The surface that this nanobody covered on CutA, a bacterial divalent-cation tolerance protein, spanned strands, loops and helices, with exposed aromatic side chains lying among acidic ones. Every structure and outcome described here was predicted, and none rests on a binding measurement.

Target sequence: MTNGGPALVVLVTVPSDAQAVELGQRLVDERLAACVNVVPGITSIFMWEGRREEAAETLLLIKTRREGYPALQQRILELHPYSVPEILALAVVEGSPAYLQWVRDSVPVEGR

Starting nanobody: QVQLQESGGGLVQPGGSLRLSCAASGFTLGTYDMSWVRQAPGEGREWVSSINAKGGRTYYADSVKGRFTIARDNVKNTLYLLMDSLKSDDTAVYYCARQHGFHYLAADSWGQGTQVTVSS

Computed backbone of the complex, before any changes:
Amino acid sequence: MTNGGPALVVLVTVPSDAQAVELGQRLVDERLAACVNVVPGITSIFMWEGRREEAAETLLLIKTRREGYPALQQRILELHPYSVPEILALAVVEGSPAYLQWVRDSVPVEGR
Amino acid sequence: QVQLQESGGGLVQPGGSLRLSCAASGFTLGTYDMSWVRQAPGEGREWVSSINAKGGRTYYADSVKGRFTIARDNVKNTLYLLMDSLKSDDTAVYYCARQHGFHYLAADSWGQGTQVTVSS
Repeated sequence: MTNGGPALVVLVTVPSDAQAVELGQRLVDERLAACVNVVPGITSIFMWEGRREEAAETLLLIKTRREGYPALQQRILELHPYSVPEILALAVVEGSPAYLQWVRDSVPVEGR
Repeated sequence: QVQLQESGGGLVQPGGSLRLSCAASGFTLGTYDMSWVRQAPGEGREWVSSINAKGGRTYYADSVKGRFTIARDNVKNTLYLLMDSLKSDDTAVYYCARQHGFHYLAADSWGQGTQVTVSS
């Protein structure tokens, strides 16, 4: 709360497991995320032009700090195979203090 | 009127190569994200590869990375899929798609498809 607000869990979907792993690796290496969980085997169900579509995708759960989110989002937009990717940030209401501090330490924010 | 026409499919032995073409008309291909999607008999549609309009960044499914290359020729307004080291698992109808941008099945135009058969 002080020092920049809550940690975030950012939900992102990609078309394949390999892309999810590659994206997660880049985000961690570039220190835009503290941790990325890759969840394979999700089914995306949506309406497109009057038809229900169902397709396999892979979900990323990205742990980061709020102050780093703009840079994280920009980098995902640059790397993602979709031009309008699903990127949804959820605020972490509570978490273990040591883990939350580790998330903050893992994602440096310029000018902060 | 937007149209996509695939060609270049055929019968090939394992280890062989093919080049698929997707001729685009009614729009400038280089201004849209484009993809290849394939469907084997009795299976769902599987994303194969994409190329973004801006910068031409390319993406590949794990099953084809290192063997397939997506490319485009803006002069001919044509998208290509160069397939090397083909395997029996690559047997499918291959579709070219103009992407709307938020999912590989959310294309606003599809070709009619071209059959690729890999058999010994």

Residues are numbered sequentially along each chain, not by an antibody scheme. At the start, the binder's CDR3 lay across target Phe46 and Trp48, its CDR2 met the stretch from target Leu79 to Pro81, and framework Trp47 rested on target Pro15 and Gln19. Each design was made from the best so far, the incumbent, and compared with it. All swaps were in the binder.

The first design combined Arg57 to Gln in CDR2 with Ala106 to Lys in CDR3, and was computed to be unfavorable. Arg57 had sat near the like charge of target Arg26, and Ala106 against target Trp48. The new complex could not be placed reliably, but a long, charged lysine beside that indole may have outweighed any relief of repulsion.

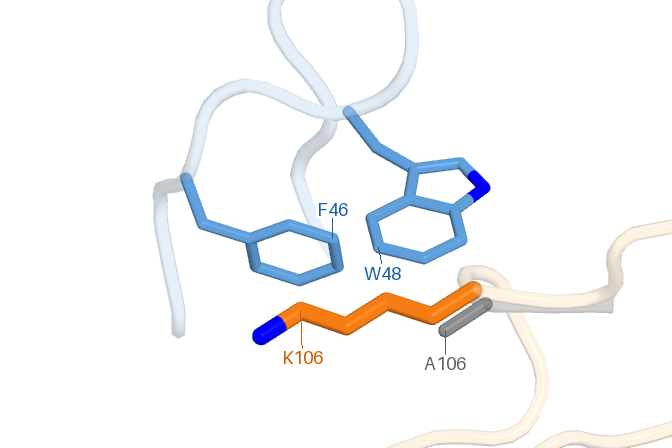
Ala106 to Lys beside target Phe46 and Trp48, with the old side chain gray, the new one orange and target residues blue. Here and below, any dashes link polar atoms that lie close in one sampled model; only those that persist from model to model count as bonds in the text.

Swapping His100 to Tyr, Gly101 to Leu and Phe102 to Met in CDR3 was computed to be strongly unfavorable. His100 had touched target Trp48, Gly101 had made backbone hydrogen bonds with target Ser83 and Val84, and Phe102 had lain against target Phe46, Trp48 and Val84. No dependable binding mode remained, and the blame could not be divided.

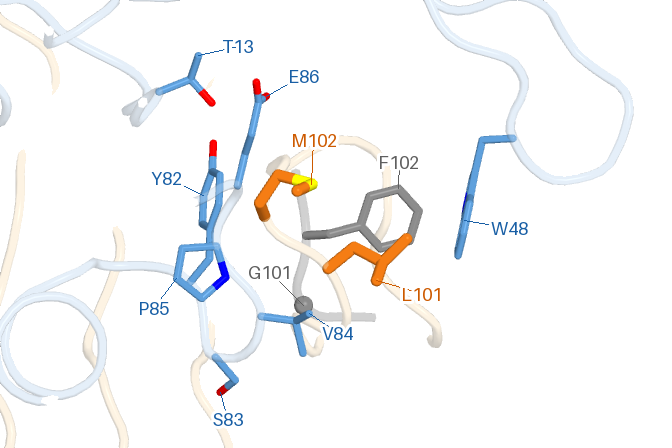
Phe102 to Met and Gly101 to Leu, near target Trp48 and Tyr82 through Glu86.

Phe102 to Tyr, Tyr104 to Trp and Leu105 to Arg together gave an unfavorable prediction. Tyr104 had contacted target Pro15 and Ala55 and hydrogen-bonded to the backbone of target Ala56, while Leu105 also leaned on Ala55. The new arrangement was uncertain, though adding a hydroxyl and a charge to largely nonpolar contacts was a plausible cost.

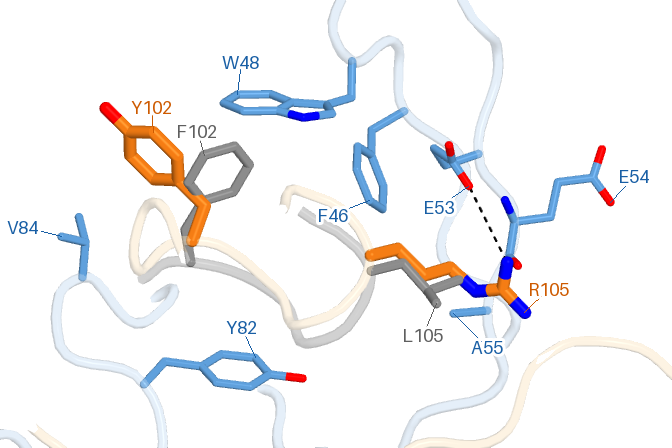
Leu105 to Arg and Phe102 to Tyr, with target Phe46, Trp48, Glu53 and Ala55.

Gly101 to Ser, on its own, was computed to be unfavorable. The glycine's backbone had paired with target Ser83 and Val84, whereas the serine variant found no settled position. Glycine allows backbone angles and close approaches that other residues resist, and this version of the loop may have needed that freedom.

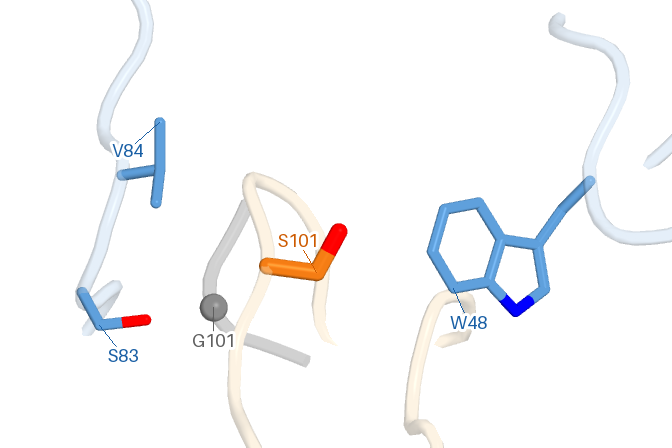
Gly101 to Ser beside target Trp48, Ser83 and Val84.

For Gly101 to Thr, the computed effect was strongly unfavorable. Again the pairing with target Ser83 and Val84 gave way to an unreliable model. Threonine branches right next to the backbone, which could explain why it fared worse than serine.

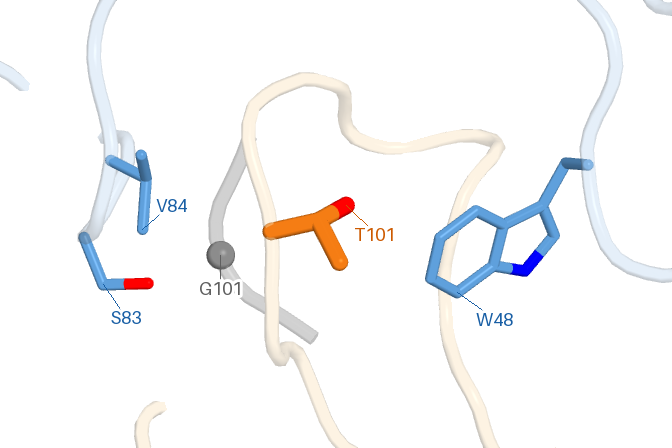
Gly101 to Thr beside target Trp48, Ser83 and Val84.

The next design paired Gly101 to Phe with Ala107 to Leu and was computed to be unfavorable. Both original residues had hydrogen-bonded through their backbones, Ala107 to target Trp48, and bulkier replacements may have disturbed that geometry. No trustworthy structure emerged to show why this cost less than threonine alone.

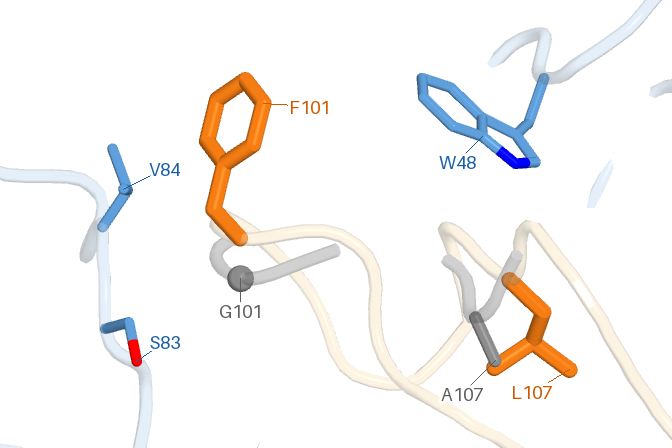
Gly101 to Phe and Ala107 to Leu, with target Trp48, Ser83 and Val84.

Tyr104 to Trp with Ala107 to Leu also came out unfavorable in the calculation, leaving the starting nanobody as the incumbent. The model was too uncertain to show what became of the tyrosine's contacts around target Ala55 or the alanine's bond to target Trp48. Either swap could have been responsible.

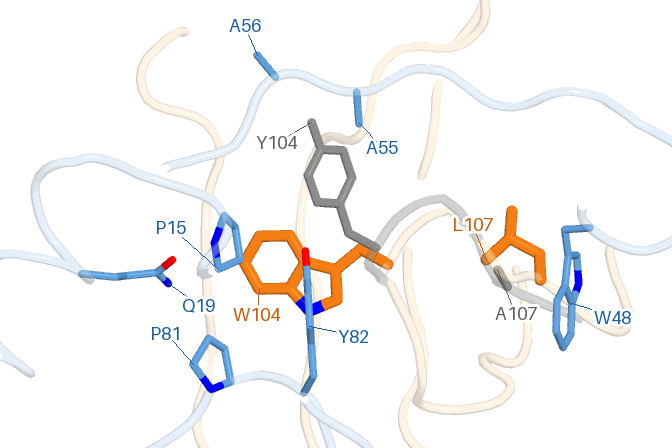
Tyr104 to Trp and Ala107 to Leu, with target Pro15, Trp48, Ala55 and Tyr82.

In CDR2, Asn52 to Lys was computed to be favorable. The asparagine had only grazed target His80 and Pro81, whereas the lysine lay along Pro81 and hydrogen-bonded to the backbone of target Tyr82. Its length probably helped, supplying methylenes for the proline ring and bringing an amine within reach of a carbonyl. Elsewhere, binder Tyr104 gained contact with target Tyr82, and binder Phe102 lost target Val84. This design became the incumbent.

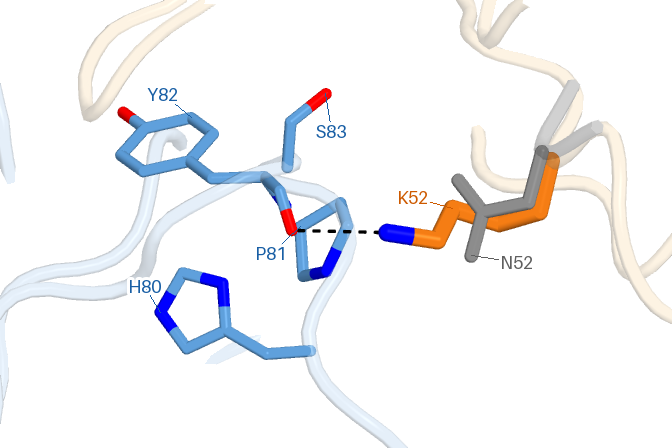
Asn52 to Lys alongside target His80, Pro81, Tyr82 and Ser83.

A design carrying Gln99 to Ile, Phe102 to His and Ala107 to Pro was computed to be strongly unfavorable, and it had no convincing placement. Gln99 had scarcely reached target Ser83, so the other swaps seemed likelier causes. Histidine is a more polar partner for target Phe46 and Trp48, and proline would constrain the backbone that had bonded to Trp48.

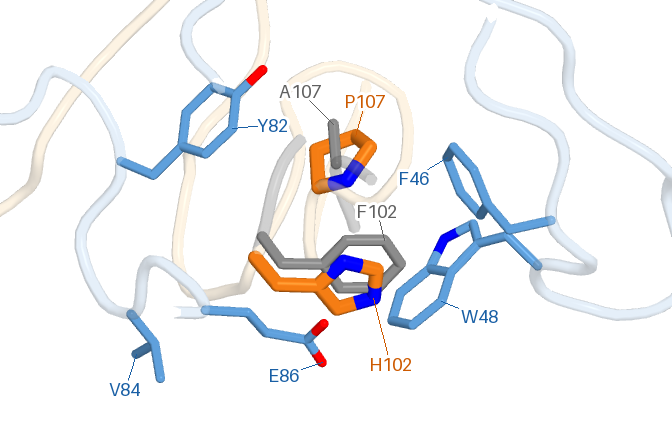
Phe102 to His and Ala107 to Pro, with target Phe46, Trp48, Tyr82 and Val84.

Phe102 to Leu together with Tyr104 to Trp was computed to be favorable, and both were carried forward. Leu102 kept target Trp48 but lost Phe46, while Trp104 kept target Ala55 and Tyr82 but lost Pro15. Binder His103 gained target Tyr82, binder Lys52 traded target Pro81 and Tyr82 for a bond to the backbone of Leu77, and binder Tyr59 left target Gln19. These mixed changes did not readily explain the gain.

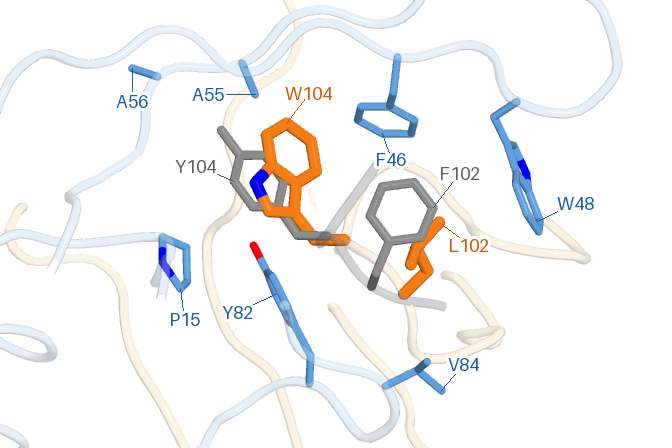
Tyr104 to Trp and Phe102 to Leu, with target Pro15, Phe46, Trp48, Ala55 and Tyr82.

On this incumbent, Gly101 to Ser with Trp104 to Tyr was computed to be strongly unfavorable. Neither the backbone pairing with target Ser83 and Val84 nor the ring contacts with target Ala55 and Tyr82 could be followed in the poorly defined complex. Its earlier showing made serine the suspect.

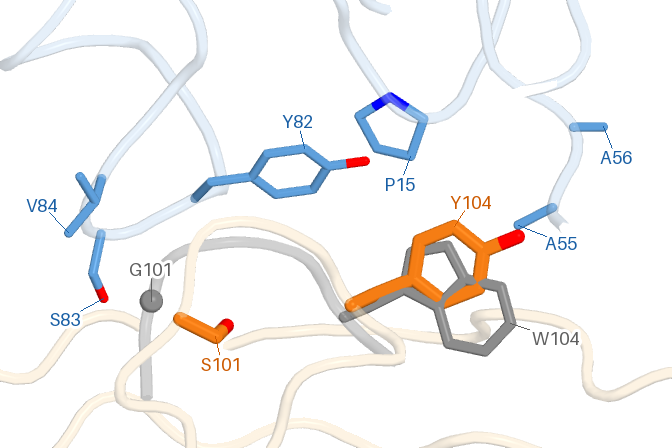
Trp104 to Tyr and Gly101 to Ser, with target Ala55, Tyr82, Ser83 and Val84.

Trp104 to Tyr alone was computed to be roughly neutral, so the incumbent kept its tryptophan. The tyrosine held target Ala55 and exchanged Tyr82 for Pro15, while binder His103 picked up target Glu57. Since either ring served, Ser101 appeared responsible for the preceding loss, and Leu102 was the likelier source of the gain before it.

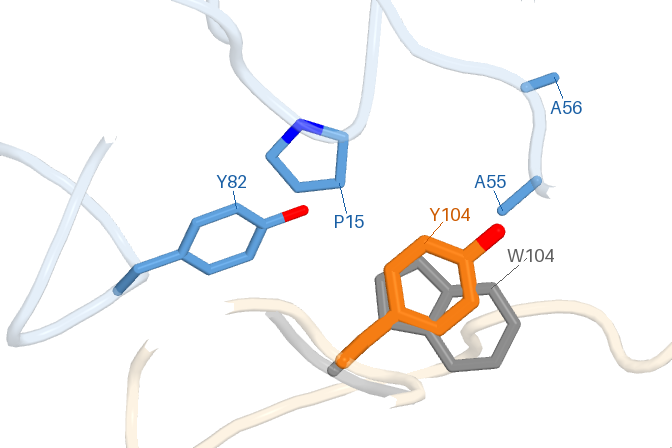
Trp104 to Tyr among target Pro15, Ala55, Ala56 and Tyr82.

Combining His100 to Gly with Gly101 to Ser gave a strongly unfavorable prediction. The binder gave up the histidine ring that had rested on target Trp48 and could no longer be positioned with confidence. Shifting the glycine by one place was evidently not enough to accommodate the serine.

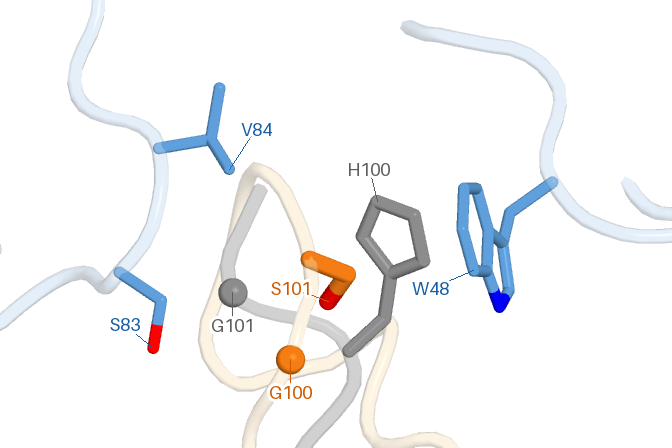
Gly101 to Ser and His100 to Gly, beside target Trp48, Ser83 and Val84.

His100 to Gly, Gly101 to Ser and Leu102 to Phe were jointly computed to be favorable, and all three entered the incumbent. Gly100 only brushed target Ser83 and Val84, but Ser101 kept the backbone bonds to them and now touched target Trp48, as His100 had. Phe102 spanned target Phe46 and Trp48. Binder Lys52 moved from target Leu77 back to Pro81 and Tyr82, binder His103 gained target Glu57, and binder Trp104 lost target Ala55. Framework Arg45 also no longer sat near the like charge of target Arg51.

Only Phe102 separated this design from the previous one, so it was decisive in this setting. Perhaps a loop with glycine at 100 could accept serine at 101 provided that a ring at 102 anchored it to both target aromatics.

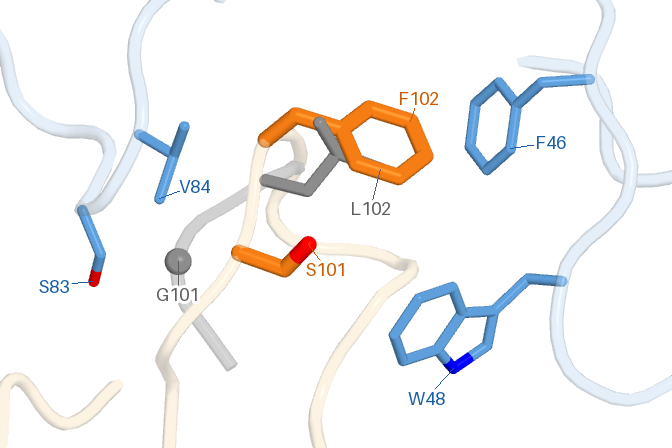
Gly101 to Ser and Leu102 to Phe, with target Phe46, Trp48, Ser83 and Val84.

Back in CDR2, Tyr59 to Arg was computed to be strongly unfavorable. The tyrosine had nestled against target Gln19, Leu79, His80 and Pro81, bonding to the backbones of Leu79 and His80. Arginine retained Gln19, Pro81 and the Leu79 bond but lost the rest, and binder Ser101 lost its bond to target Ser83. A flexible, charged chain apparently could not replace a flat ring with a well-placed hydroxyl.

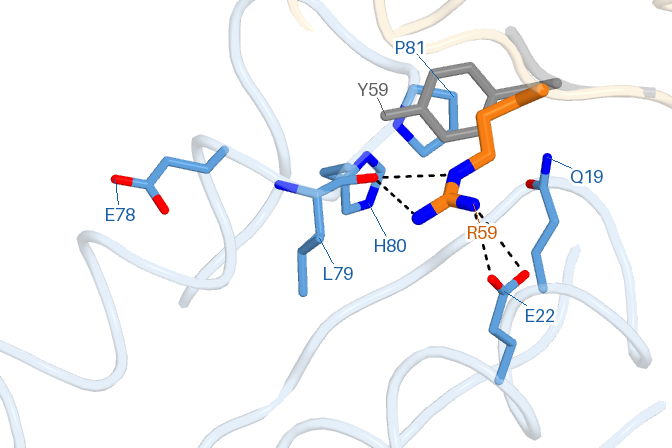
Tyr59 to Arg among target Gln19, Glu22, Leu79, His80 and Pro81.

The computed effect of Lys52 to Val was strongly unfavorable. Lysine had lain on target Pro81 and bonded to the backbones of target His80 and Tyr82, and without it no credible complex formed. Valine is short and its side chain cannot donate a hydrogen bond, consistent with this position needing both reach and a polar tip.

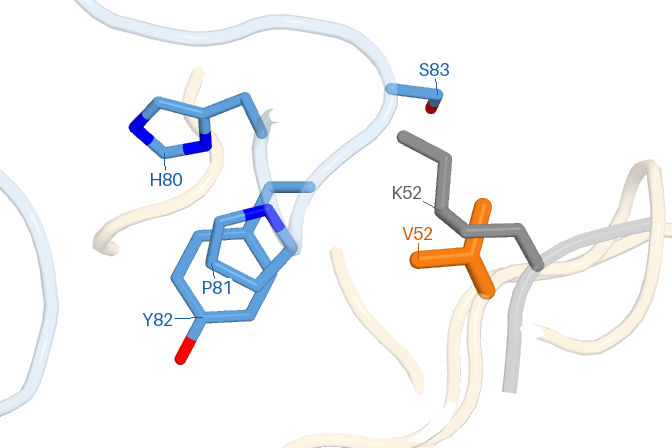
Lys52 to Val alongside target His80, Pro81, Tyr82 and Ser83.

Ala53 to Ser, Ser101 to Gly and Leu105 to Val were together computed to be strongly unfavorable. Position 53, in CDR2, made no lasting contact either way. Gly101 kept the backbone pairing but no longer touched target Trp48, and binder Ala107 lost its bond to that residue. Val105 stayed on target Phe46 and added Glu53, binder Phe102 reached target Val84, and binder Arg57 formed a salt bridge with target Glu22. The losses around Trp48 may have outweighed these additions, though no swap was isolated.

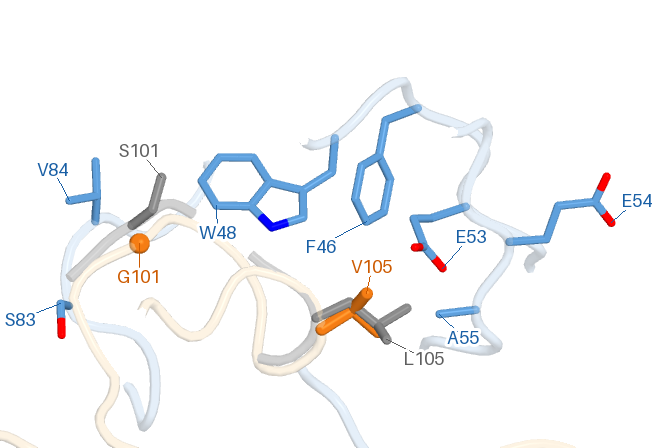
Ser101 to Gly and Leu105 to Val, with target Phe46, Trp48, Glu53, Ser83 and Val84.

The best design overall therefore carried Asn52 to Lys, His100 to Gly, Gly101 to Ser and Tyr104 to Trp. It was computed to be far more favorable than the start, with moderate confidence in its predicted interface.

Final nanobody: QVQLQESGGGLVQPGGSLRLSCAASGFTLGTYDMSWVRQAPGEGREWVSSIKAKGGRTYYADSVKGRFTIARDNVKNTLYLLMDSLKSDDTAVYYCARQGSFHWLAADSWGQGTQVTVSS

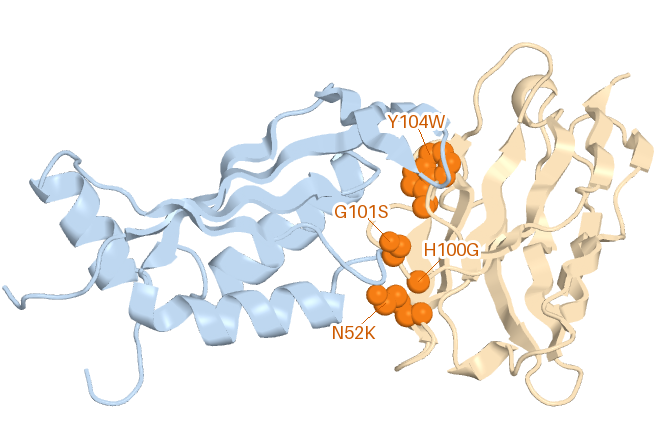
The whole final complex, with the target pale blue, the binder pale orange and side chains that differ from the start as orange spheres.

The predictions favored a binder that hydrogen-bonded to the target backbone from Leu79 to Val84 while covering target Phe46 and Trp48. In CDR2, that meant a long donor, lysine, at 52 and a tyrosine at 59. In CDR3, it meant a small residue at 101 for backbone pairing and a hydrophobic one at 102, best combined as Gly100, Ser101 and Phe102, the only setting tried in which serine was tolerated. Either tyrosine or tryptophan served at 104 where they were compared directly, and His103, Leu105, Ala106 and Ala107 completed the cover of the target's aromatic pair. The predictions argued against valine at 52, arginine at 59 and branched or bulky residues at 101. Less certainly, because the evidence came from combined swaps, they also disfavored more polar rings at 102, positive charges at 105 or 106, and leucine or proline at 107.